Target, a thioredoxin family protein from Priestia flexa: MVFIMNSQYKAKAELYSDQASIKQLNQKLKESQDLYVYYYQVNCEHCKRVSPFLIPLAKKQGKEFTILNLEKYPDGWNQMFIMETPTLIYYRNGQEFGRIEGEHTEEEYKNFFKKY
Starting design, a nanobody numbered sequentially along the chain shown: QVKLEESGGGSVQAGGSLRLSCAASGHILRILSMGWFRQVPGKEREGVARIRTKSGKTWYADSVRDRFTISQDNAKNTVYLQMNSLKLEDTAIYYCTLLQEGRPASFIYDTVWGQGTQVTVSS

Structure prediction before any mutation:
Amino acid sequence: MVFIMNSQYKAKAELYSDQASIKQLNQKLKESQDLYVYYYQVNCEHCKRVSPFLIPLAKKQGKEFTILNLEKYPDGWNQMFIMETPTLIYYRNGQEFGRIEGEHTEEEYKNFFKKY
Amino acid sequence: QVKLEESGGGSVQAGGSLRLSCAASGHILRILSMGWFRQVPGKEREGVARIRTKSGKTWYADSVRDRFTISQDNAKNTVYLQMNSLKLEDTAIYYCTLLQEGRPASFIYDTVWGQGTQVTVSS
């Protein structure tokens, strides 16, 4: 029991290893030519369903990727105009070019990454 | 393909009101939402207000809640921002934005930006 729970904790921590503060996100927007940002909440059932496959998928794209926890950094709601979670946004040179809002299938997220 | 034309900006004294308009034209696909961002020079853009065109659901930044109202005329693909009780900190360039169906998939939304309109609030 303890060993299994410890392993789940480590796997969860590795999954969210690309988290940023709102300040770090703003800096990445200035620095990155291409950036995907995943906006989520820990207490969001839709986020819980998609994060296990969306985050690994995003990490495989070969572009900058970061994650913003909107419970921890609530200023992100207003600054990035997030209406719901999960939300994934593609930015080019700091400007939003497109987004996908709400819970979707893995194939639907793959199509987002293929477009952007 | 799609163009956004903002209007209604200008100068106003603190406590005053302005109404911004934004009309979408061109090759318009299904619109998910329209809204407004603003930017003070040297600072990051921030969301101000957004409306989901189908449901009419609105969202406001905390700093403008109860002072600003977003509304729409879907027949004209136009969104409005009524700005009341304006403050000095509302001075910014206001950008209309539109989220529309992207190709090839209807659940990916392309973001269209207007050129911006200046709002200046003076004491």

Every structure and every outcome here is computed, not measured: the effect of each sequence change is inferred from how a structure prediction model rates the interface.

## Round 1: G102A, F107W, T111Y

What happens when three CDR3 residues of the starting design all become larger, with G102A, F107W and T111Y made together?

The new version is predicted to bind much more weakly, so the starting design stays in place. Phe107 lies against the target's Ile100, His104 and Glu108, while Thr111 hydrogen-bonds to Glu96 and pairs backbone to backbone with Phe97. The model finds no dependable placement for the variant, so its contacts can't be read. The added bulk may not fit, but the three substitutions can't be separated.

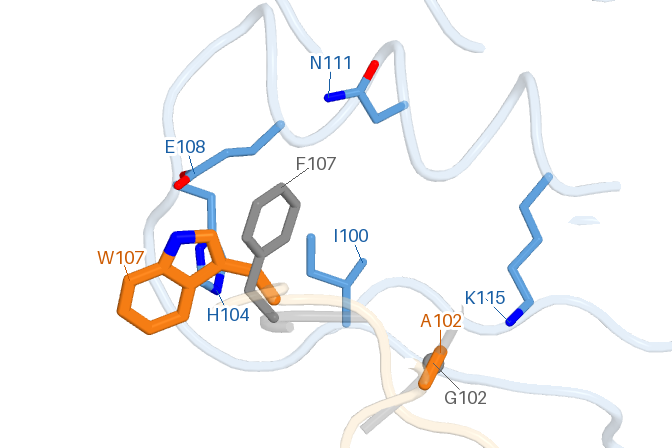
Close-up of F107W and G102A, with the old side chains gray, the new ones orange and the target's Ile100, His104, Glu108, Asn111 and Lys115 blue. Throughout, dashed lines are the polar contacts of just the one model drawn; the description keeps to bonds found in a majority of the models.

## Round 2: R103G

Arg103 sits in the middle of CDR3. Does the starting design suffer if R103G removes its whole side chain?

Hardly: predicted binding is about the same, and the substitution is not kept. The arginine's one contact is a hydrogen bond from its backbone to the target's Lys115, and glycine has no lasting contact. Since the long charged side chain wasn't touching the target, there was probably little to lose.

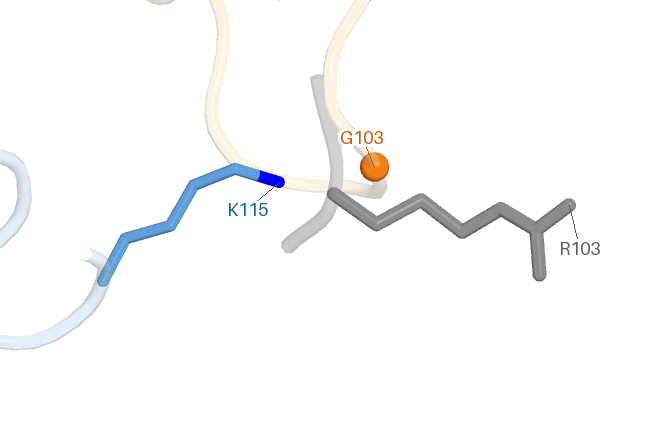
Close-up of R103G, with the target's Lys115.

## Round 3: I108V

Still in CDR3, what does I108V do, trading one greasy side chain for a slightly smaller one?

It leaves predicted binding about level, and the starting design carries on. Ile108 packs against the target's Asn111 and Phe112; Val108 keeps Phe112 and touches Lys115 instead of Asn111. Both side chains are hydrophobic and similar in size, which probably explains the small effect.

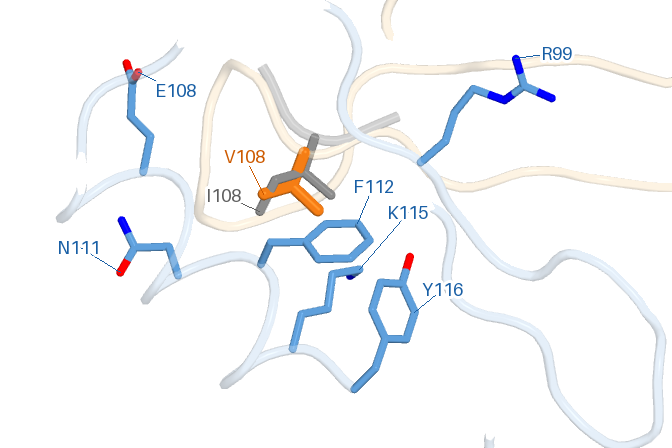
Close-up of I108V, with the target's Arg99, Glu108, Asn111, Phe112, Lys115 and Tyr116.

## Round 4: D110E

Near the end of CDR3, can Asp110 be swapped for the other acidic residue, D110E?

It can, with no clear change in predicted binding, though the best design so far is still the starting one. Asp110 forms a salt bridge with the target's Lys115 and a hydrogen bond to Tyr116. Glu110 keeps the salt bridge and also packs on Lys115, but gives up the bond to Tyr116. The negative charge is retained, and that is likely what matters opposite a lysine.

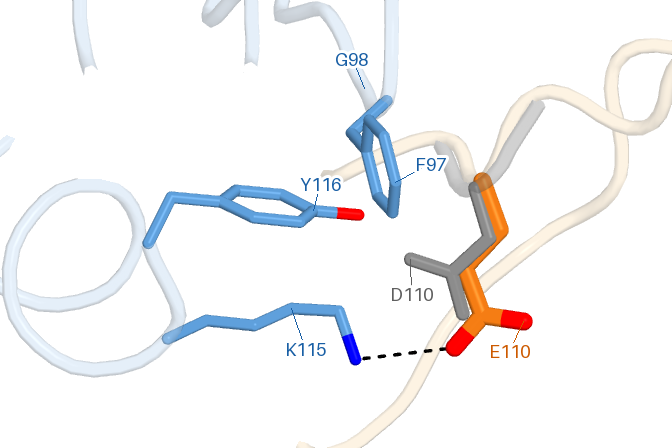
Close-up of D110E, with the target's Phe97, Gly98, Lys115 and Tyr116.

## Round 5: S106P, D110E

Does the same glutamate behave differently when S106P, a stiffer residue earlier in the loop, accompanies D110E?

The pair is predicted to bind about as well as the starting design, which remains the one to beat. Position 106 has no lasting contact before or after. Glu110, however, now only grazes the target's Phe97 and Tyr116, and the salt bridge to Lys115 is gone. Why that loss costs so little, the contacts don't explain.

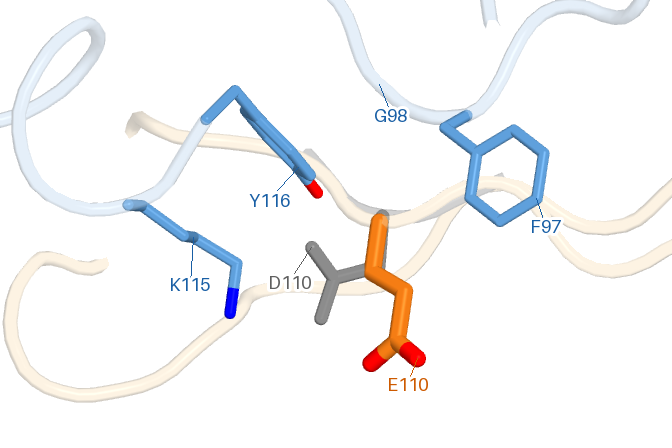
Close-up of D110E from the paired change, with the target's Phe97, Gly98, Lys115 and Tyr116.

## Round 6: F107Y

Phe107 is in the CDR3 stretch that faces the target's helices. What if F107Y adds a single hydroxyl to its ring?

This variant is predicted to bind better, and it becomes the best design so far. Tyr107 keeps the packing that Phe107 had on the target's Ile100, His104 and Glu108, and adds a hydrogen bond to Asn111. The ring stays while the new polar group finds a polar partner, a plausible source of the gain. As this is the only substitution, the credit belongs to it.

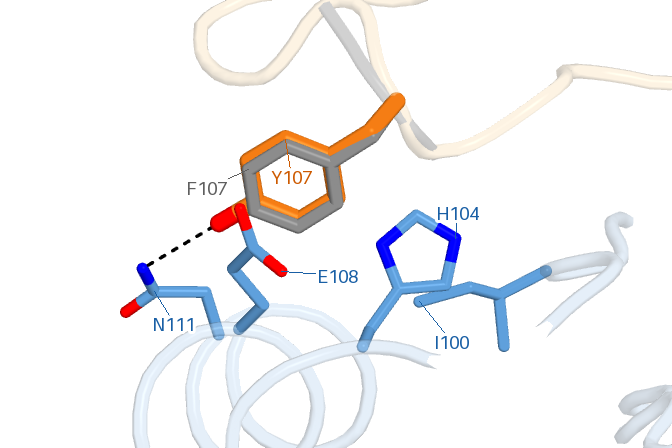
Close-up of F107Y, with the target's Ile100, His104, Glu108 and Asn111.

## Round 7: Y107N, I108V

Starting now from the design with Tyr107, what follows if Y107N replaces the ring with a small polar side chain and I108V is made beside it?

Predicted binding gets worse, and Tyr107 and Ile108 both stay. Asn107 holds on to the target's Glu108, by packing and a hydrogen bond, but loses Ile100, His104 and Asn111. Val108 still packs well, on Asn111, Phe112 and Lys115. New salt bridges from the binder's Arg50 to Glu101 and Arg52 to Glu84 don't rescue the design. I108V alone made little difference in the starting design, so the missing aromatic ring is the likelier cause, though not a proven one.

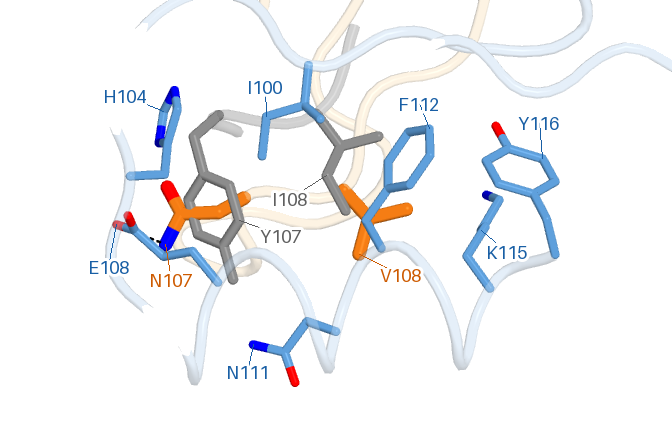
Close-up of Y107N and I108V, with the target's Ile100, His104, Glu108, Asn111, Phe112, Lys115 and Tyr116.

## Round 8: Y107F, T111G

Suppose Y107F takes the hydroxyl away again while T111G strips the side chain from the end of CDR3. How does the pair fare?

It is predicted to bind far more weakly, and the best design so far is unchanged. Thr111 had packed on the target's Glu96 and Phe97, with hydrogen bonds to both, and Tyr107 had bonded to Asn111. No trustworthy pose emerges for the variant. Phenylalanine was workable at 107 in the starting design, so suspicion falls on glycine, which has no side chain to pack with; the pairing leaves this open.

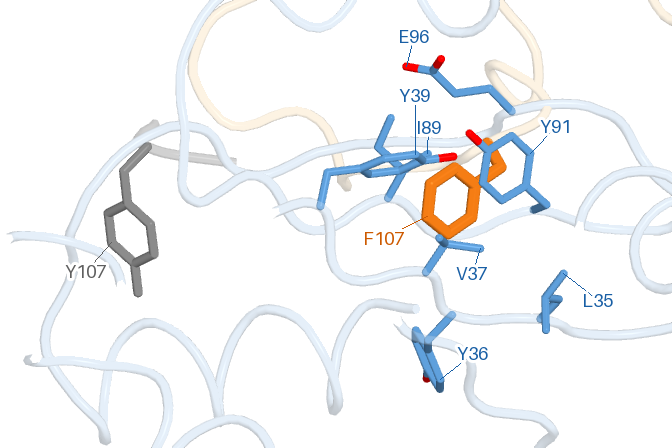
Close-up of Y107F, the variant laid onto the earlier design's pose, with the target's Leu35, Tyr36, Val37, Tyr39, Ile89, Tyr91 and Glu96.

## Round 9: L99R, Y107P

Leu99 opens the part of CDR3 that meets the target. Can it become charged through L99R while Y107P puts a proline at 107?

No: much weaker binding is predicted, and neither substitution is carried forward. Leu99 packs on the target's Arg99, and Tyr107 has its three packing partners and its bond to Asn111. The model offers no reliable pose in which to see what replaces them. Setting an arginine against an arginine invites repulsion, which may contribute, but losing Tyr107 could matter as much.

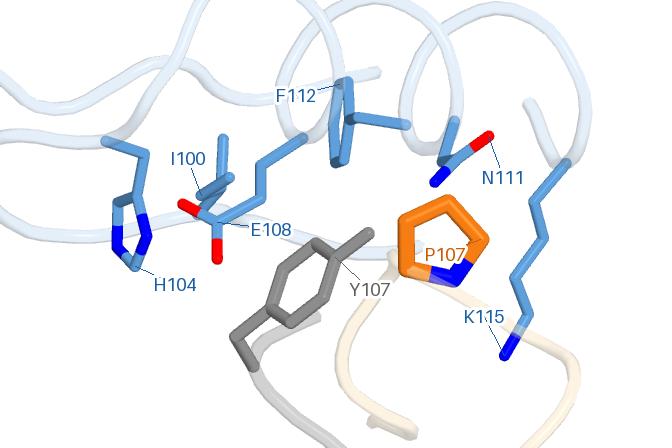
Close-up of Y107P, the variant laid onto the earlier design's pose, with the target's Ile100, His104, Glu108, Asn111, Phe112 and Lys115.

## Round 10: L99P, Y107F

What if position 99 stays uncharged, with L99P, and position 107 returns to phenylalanine, with Y107F?

The result is predicted to bind worse, so Leu99 and Tyr107 remain. Pro99 still packs on the target's Arg99. Phe107 keeps His104 and Glu108 but loses its packing on Ile100 and the hydrogen bond to Asn111. Backbone hydrogen bonds from the binder's Gly47 to Gln79 and Arg103 to Lys115 vanish as well. The missing hydroxyl may account for part of the decline, but the proline can't be ruled out.

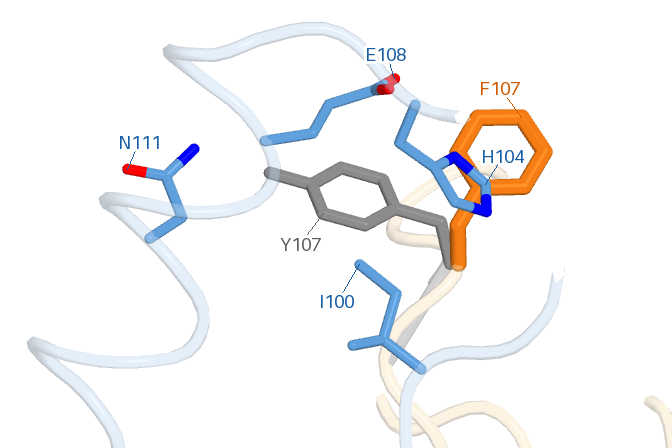
Close-up of Y107F, with the target's Ile100, His104, Glu108 and Asn111.

## Round 11: L99Y, R103T, D110R

Now three CDR3 positions change at once: L99Y, R103T and D110R, the last reversing a charge. Does the design tolerate them?

It doesn't; predicted binding falls a long way, and all three are dropped. Tyr99 still packs on the target's Arg99, and Thr103 has no lasting contact. Arg110 merely skims Phe97, Gly98 and Tyr116, where Asp110 had held Lys115 in a salt bridge. A positive charge placed near that lysine is a likely problem, though no single substitution has been isolated.

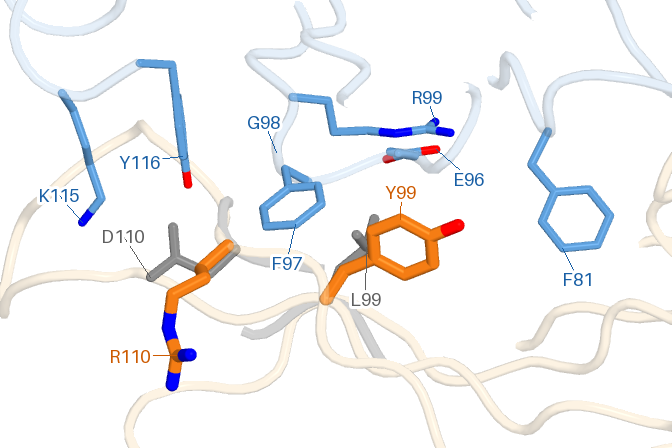
Close-up of L99Y and D110R, with the target's Phe81, Glu96, Phe97, Gly98, Arg99, Lys115 and Tyr116.

## Round 12: A105L, D110E

Ala105 is a small CDR3 residue. What if A105L enlarges it, with D110E alongside?

The pair is predicted to bind more tightly and becomes the best design so far. Ala105 had no lasting contact, whereas Leu105 packs on the target's Asn111. Glu110 keeps the salt bridge to Lys115 and packs on it too. The leucine's extra reach may be what helps, since D110E alone changed little in the starting design. That background still had Phe107, however, so the credit isn't settled.

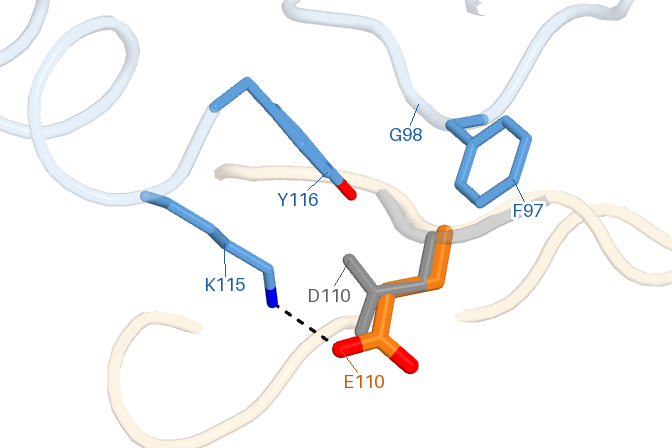
Close-up of D110E, with the target's Phe97, Gly98, Lys115 and Tyr116.

## Round 13: R52W, L105E, E110D

From this new best design, what do R52W in CDR2 and L105E and E110D in CDR3 do together?

They are predicted to make binding much worse, and none is kept. Trp52 packs on the target's Met83, as Arg52 did, and Asp110 retains the salt bridge to Lys115. Glu105, by contrast, has no lasting contact where Leu105 packed on Asn111, and Tyr107 loses both Ile100 and its bond to Asn111. Exchanging a greasy side chain for a charged one at 105 may be part of the trouble; the tryptophan's share is unknown.

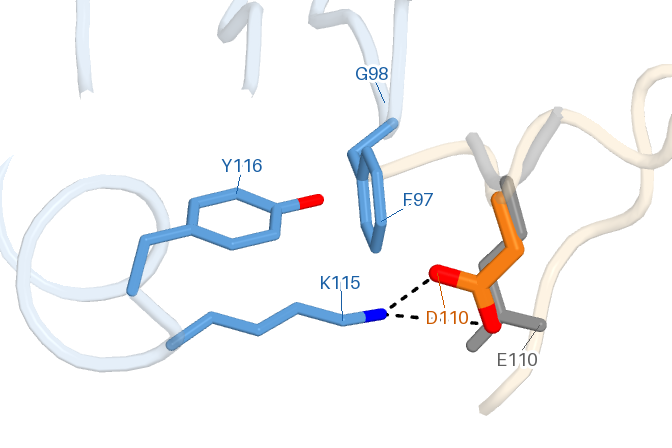
Close-up of E110D, with the target's Phe97, Gly98, Lys115 and Tyr116.

## Round 14: L32E, T53S, P104G

Three residues without lasting contacts change next: L32E in CDR1, T53S in CDR2 and P104G in CDR3. Can such positions matter?

Apparently so, as the trio is predicted to bind better and is carried forward as the new best. Yet Ser53 and Gly104 still touch nothing lastingly, and Glu32 comes close to the target's Glu101, a like charge that should not help by itself. Elsewhere, the binder's Arg50 gains a salt bridge to Glu101 and packing on Met83, Gly47 pairs with Asn78 through the backbone, and Arg52 loses Met83. The direct contacts don't explain the gain, and no one substitution can claim it.

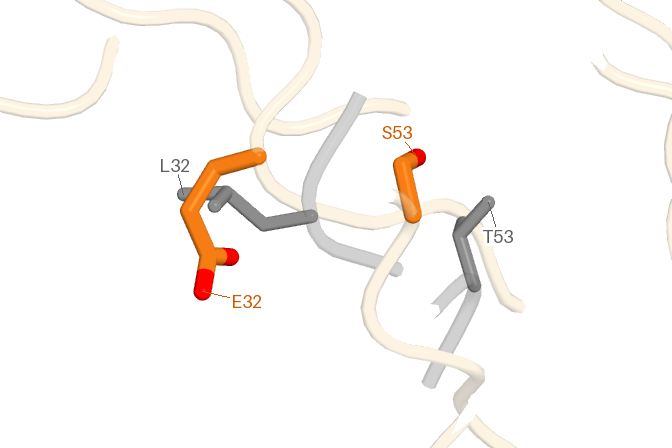
Close-up of L32E and T53S, where no target residue is close enough to be drawn.

## Round 15: Y109A, T111Q

Tyr109 and Thr111 sit near the end of CDR3. Can they be replaced by Y109A and T111Q?

Much weaker binding is predicted, and both original residues stay. Ala109 keeps the backbone pairing with the target's Arg99 but loses the tyrosine's packing on Arg99 and Glu101. Gln111 still packs on Glu96, but its hydrogen bond there, the backbone pairing with Phe97 and the packing on Phe97 all disappear. Lost hydrogen bonding at 111 is a reasonable suspect, with the smaller residue at 109 as a possible accomplice.

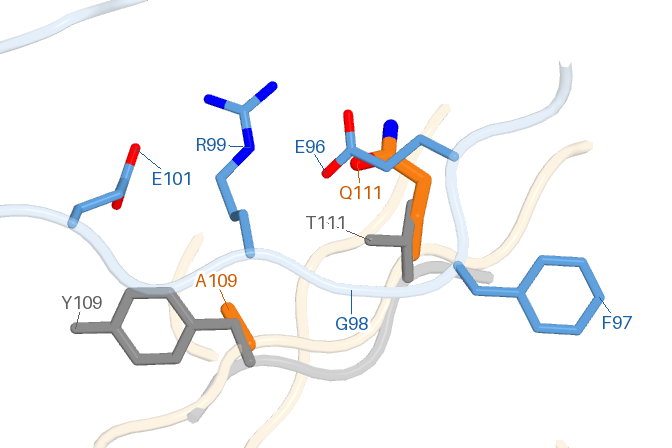
Close-up of Y109A and T111Q, with the target's Glu96, Phe97, Gly98, Arg99 and Glu101.

## Round 16: W59R, Y107H, I108N

What becomes of the design when W59R in CDR2 joins Y107H and I108N in CDR3, making the surface more polar?

It is predicted to bind far more weakly, and the best design so far stands. The binder also settles in a different pose. Arg59 packs on the target's Gln79 and Phe81 and hydrogen-bonds to the backbone of Gln79, but loses Met83. His107 has no lasting contact. Asn108 leaves Asn111, Phe112 and Lys115 for Gln41, Asn43 and Glu71. Replacing greasy Ile108 with a polar residue may favor the shift, though any of the three could be involved.

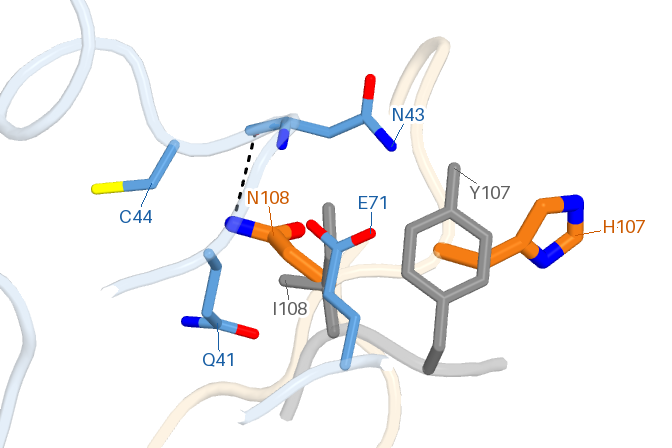
Close-up of I108N and Y107H, the old binder laid onto the new pose, with the target's Gln41, Asn43, Cys44 and Glu71.

## Round 17: Y109H, E110D, T111A

Three neighbors at the end of CDR3 change together: Y109H, E110D and T111A. Is the design still sound?

Its predicted binding drops sharply, and nothing is carried forward. Before the change, Tyr109 packs on the target's Arg99 and Glu101, Glu110 bridges to Lys115, and Thr111 bonds to Glu96 and Phe97. Afterwards the model gives no pose worth interpreting. Alanine's side chain can't hydrogen-bond as threonine's can, a possible factor; aspartate was acceptable at 110 in earlier designs.

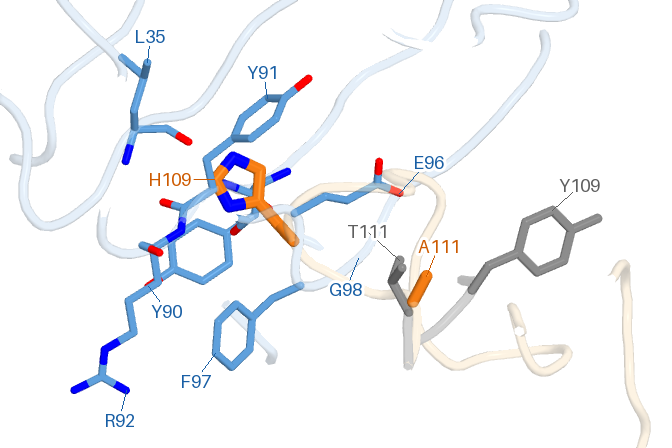
Close-up of Y109H and T111A, the variant laid onto the earlier design's pose, with the target's Leu35, Tyr90, Tyr91, Arg92, Gln95, Glu96, Phe97 and Gly98.

## Round 18: Y107F, Y109T

Finally, what if both tyrosines give way, through Y107F and Y109T, while Thr111 is left alone?

Predicted binding is practically unchanged, so the best design so far keeps its place. Phe107 retains the target's His104 and Glu108 but loses Ile100 and the bond to Asn111. Thr109 keeps the backbone pairing with Arg99, adds a side-chain hydrogen bond to that residue's backbone, and makes a backbone bond to Tyr116. These new polar contacts may offset what the tyrosines gave up.

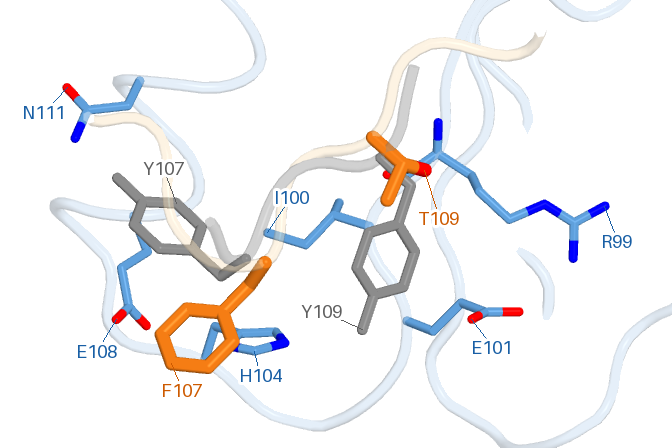
Close-up of Y107F and Y109T, with the target's Arg99, Ile100, Glu101, His104, Glu108 and Asn111.

## The overall best

The best design overall is the one from round 14. It carries L32E, T53S, P104G, A105L, F107Y and D110E, and is predicted to bind much more tightly than the starting design.

Final design: QVKLEESGGGSVQAGGSLRLSCAASGHILRIESMGWFRQVPGKEREGVARIRSKSGKTWYADSVRDRFTISQDNAKNTVYLQMNSLKLEDTAIYYCTLLQEGRGLSYIYETVWGQGTQVTVSS

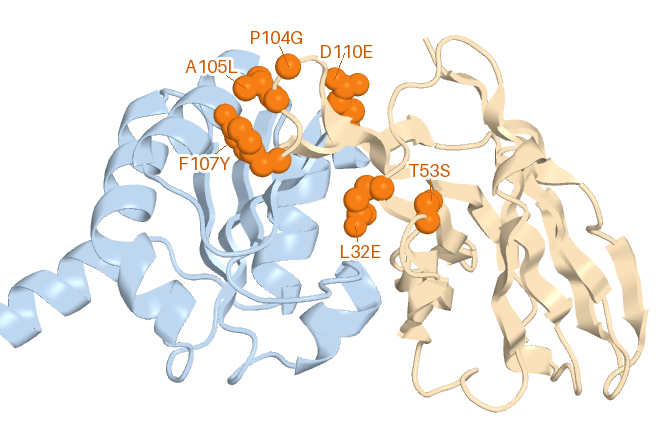
The whole final complex, with the target pale blue, the binder pale orange and the side chains that differ from the start shown as orange spheres.

## What this target wants from a binder

The predictions favor a CDR3 that lays greasy and aromatic side chains against the target's helices. Position 107 wants an aromatic ring, preferably tyrosine, which can also bond to Asn111; phenylalanine is workable, while asparagine, proline, histidine and tryptophan appear only in weaker combinations. Position 108 suits isoleucine or valine, and leucine at 105 looks useful.

Position 110 favors an acid facing Lys115, either aspartate or glutamate; arginine there is best avoided. Threonine at 111 looks hardest to replace: tyrosine, glycine, glutamine and alanine all sit in much weaker variants, though never alone. At 109, the backbone pairing with Arg99 accompanies tyrosine or threonine, but also the failed alanine variant, so it isn't sufficient. Leucine at 99 is the safe choice, since no replacement helped.

In CDR2, the final design has Arg50 and Arg52 meeting acidic Glu101, and Trp59 packing on Phe81 and Met83. The predictions favor keeping them, on thinner evidence: Arg52 and Trp59 were changed only in company, and Arg50 never. Arg103 seems dispensable, and the gain from changing 32, 53 and 104 together is a reminder that residues with few contacts can still matter.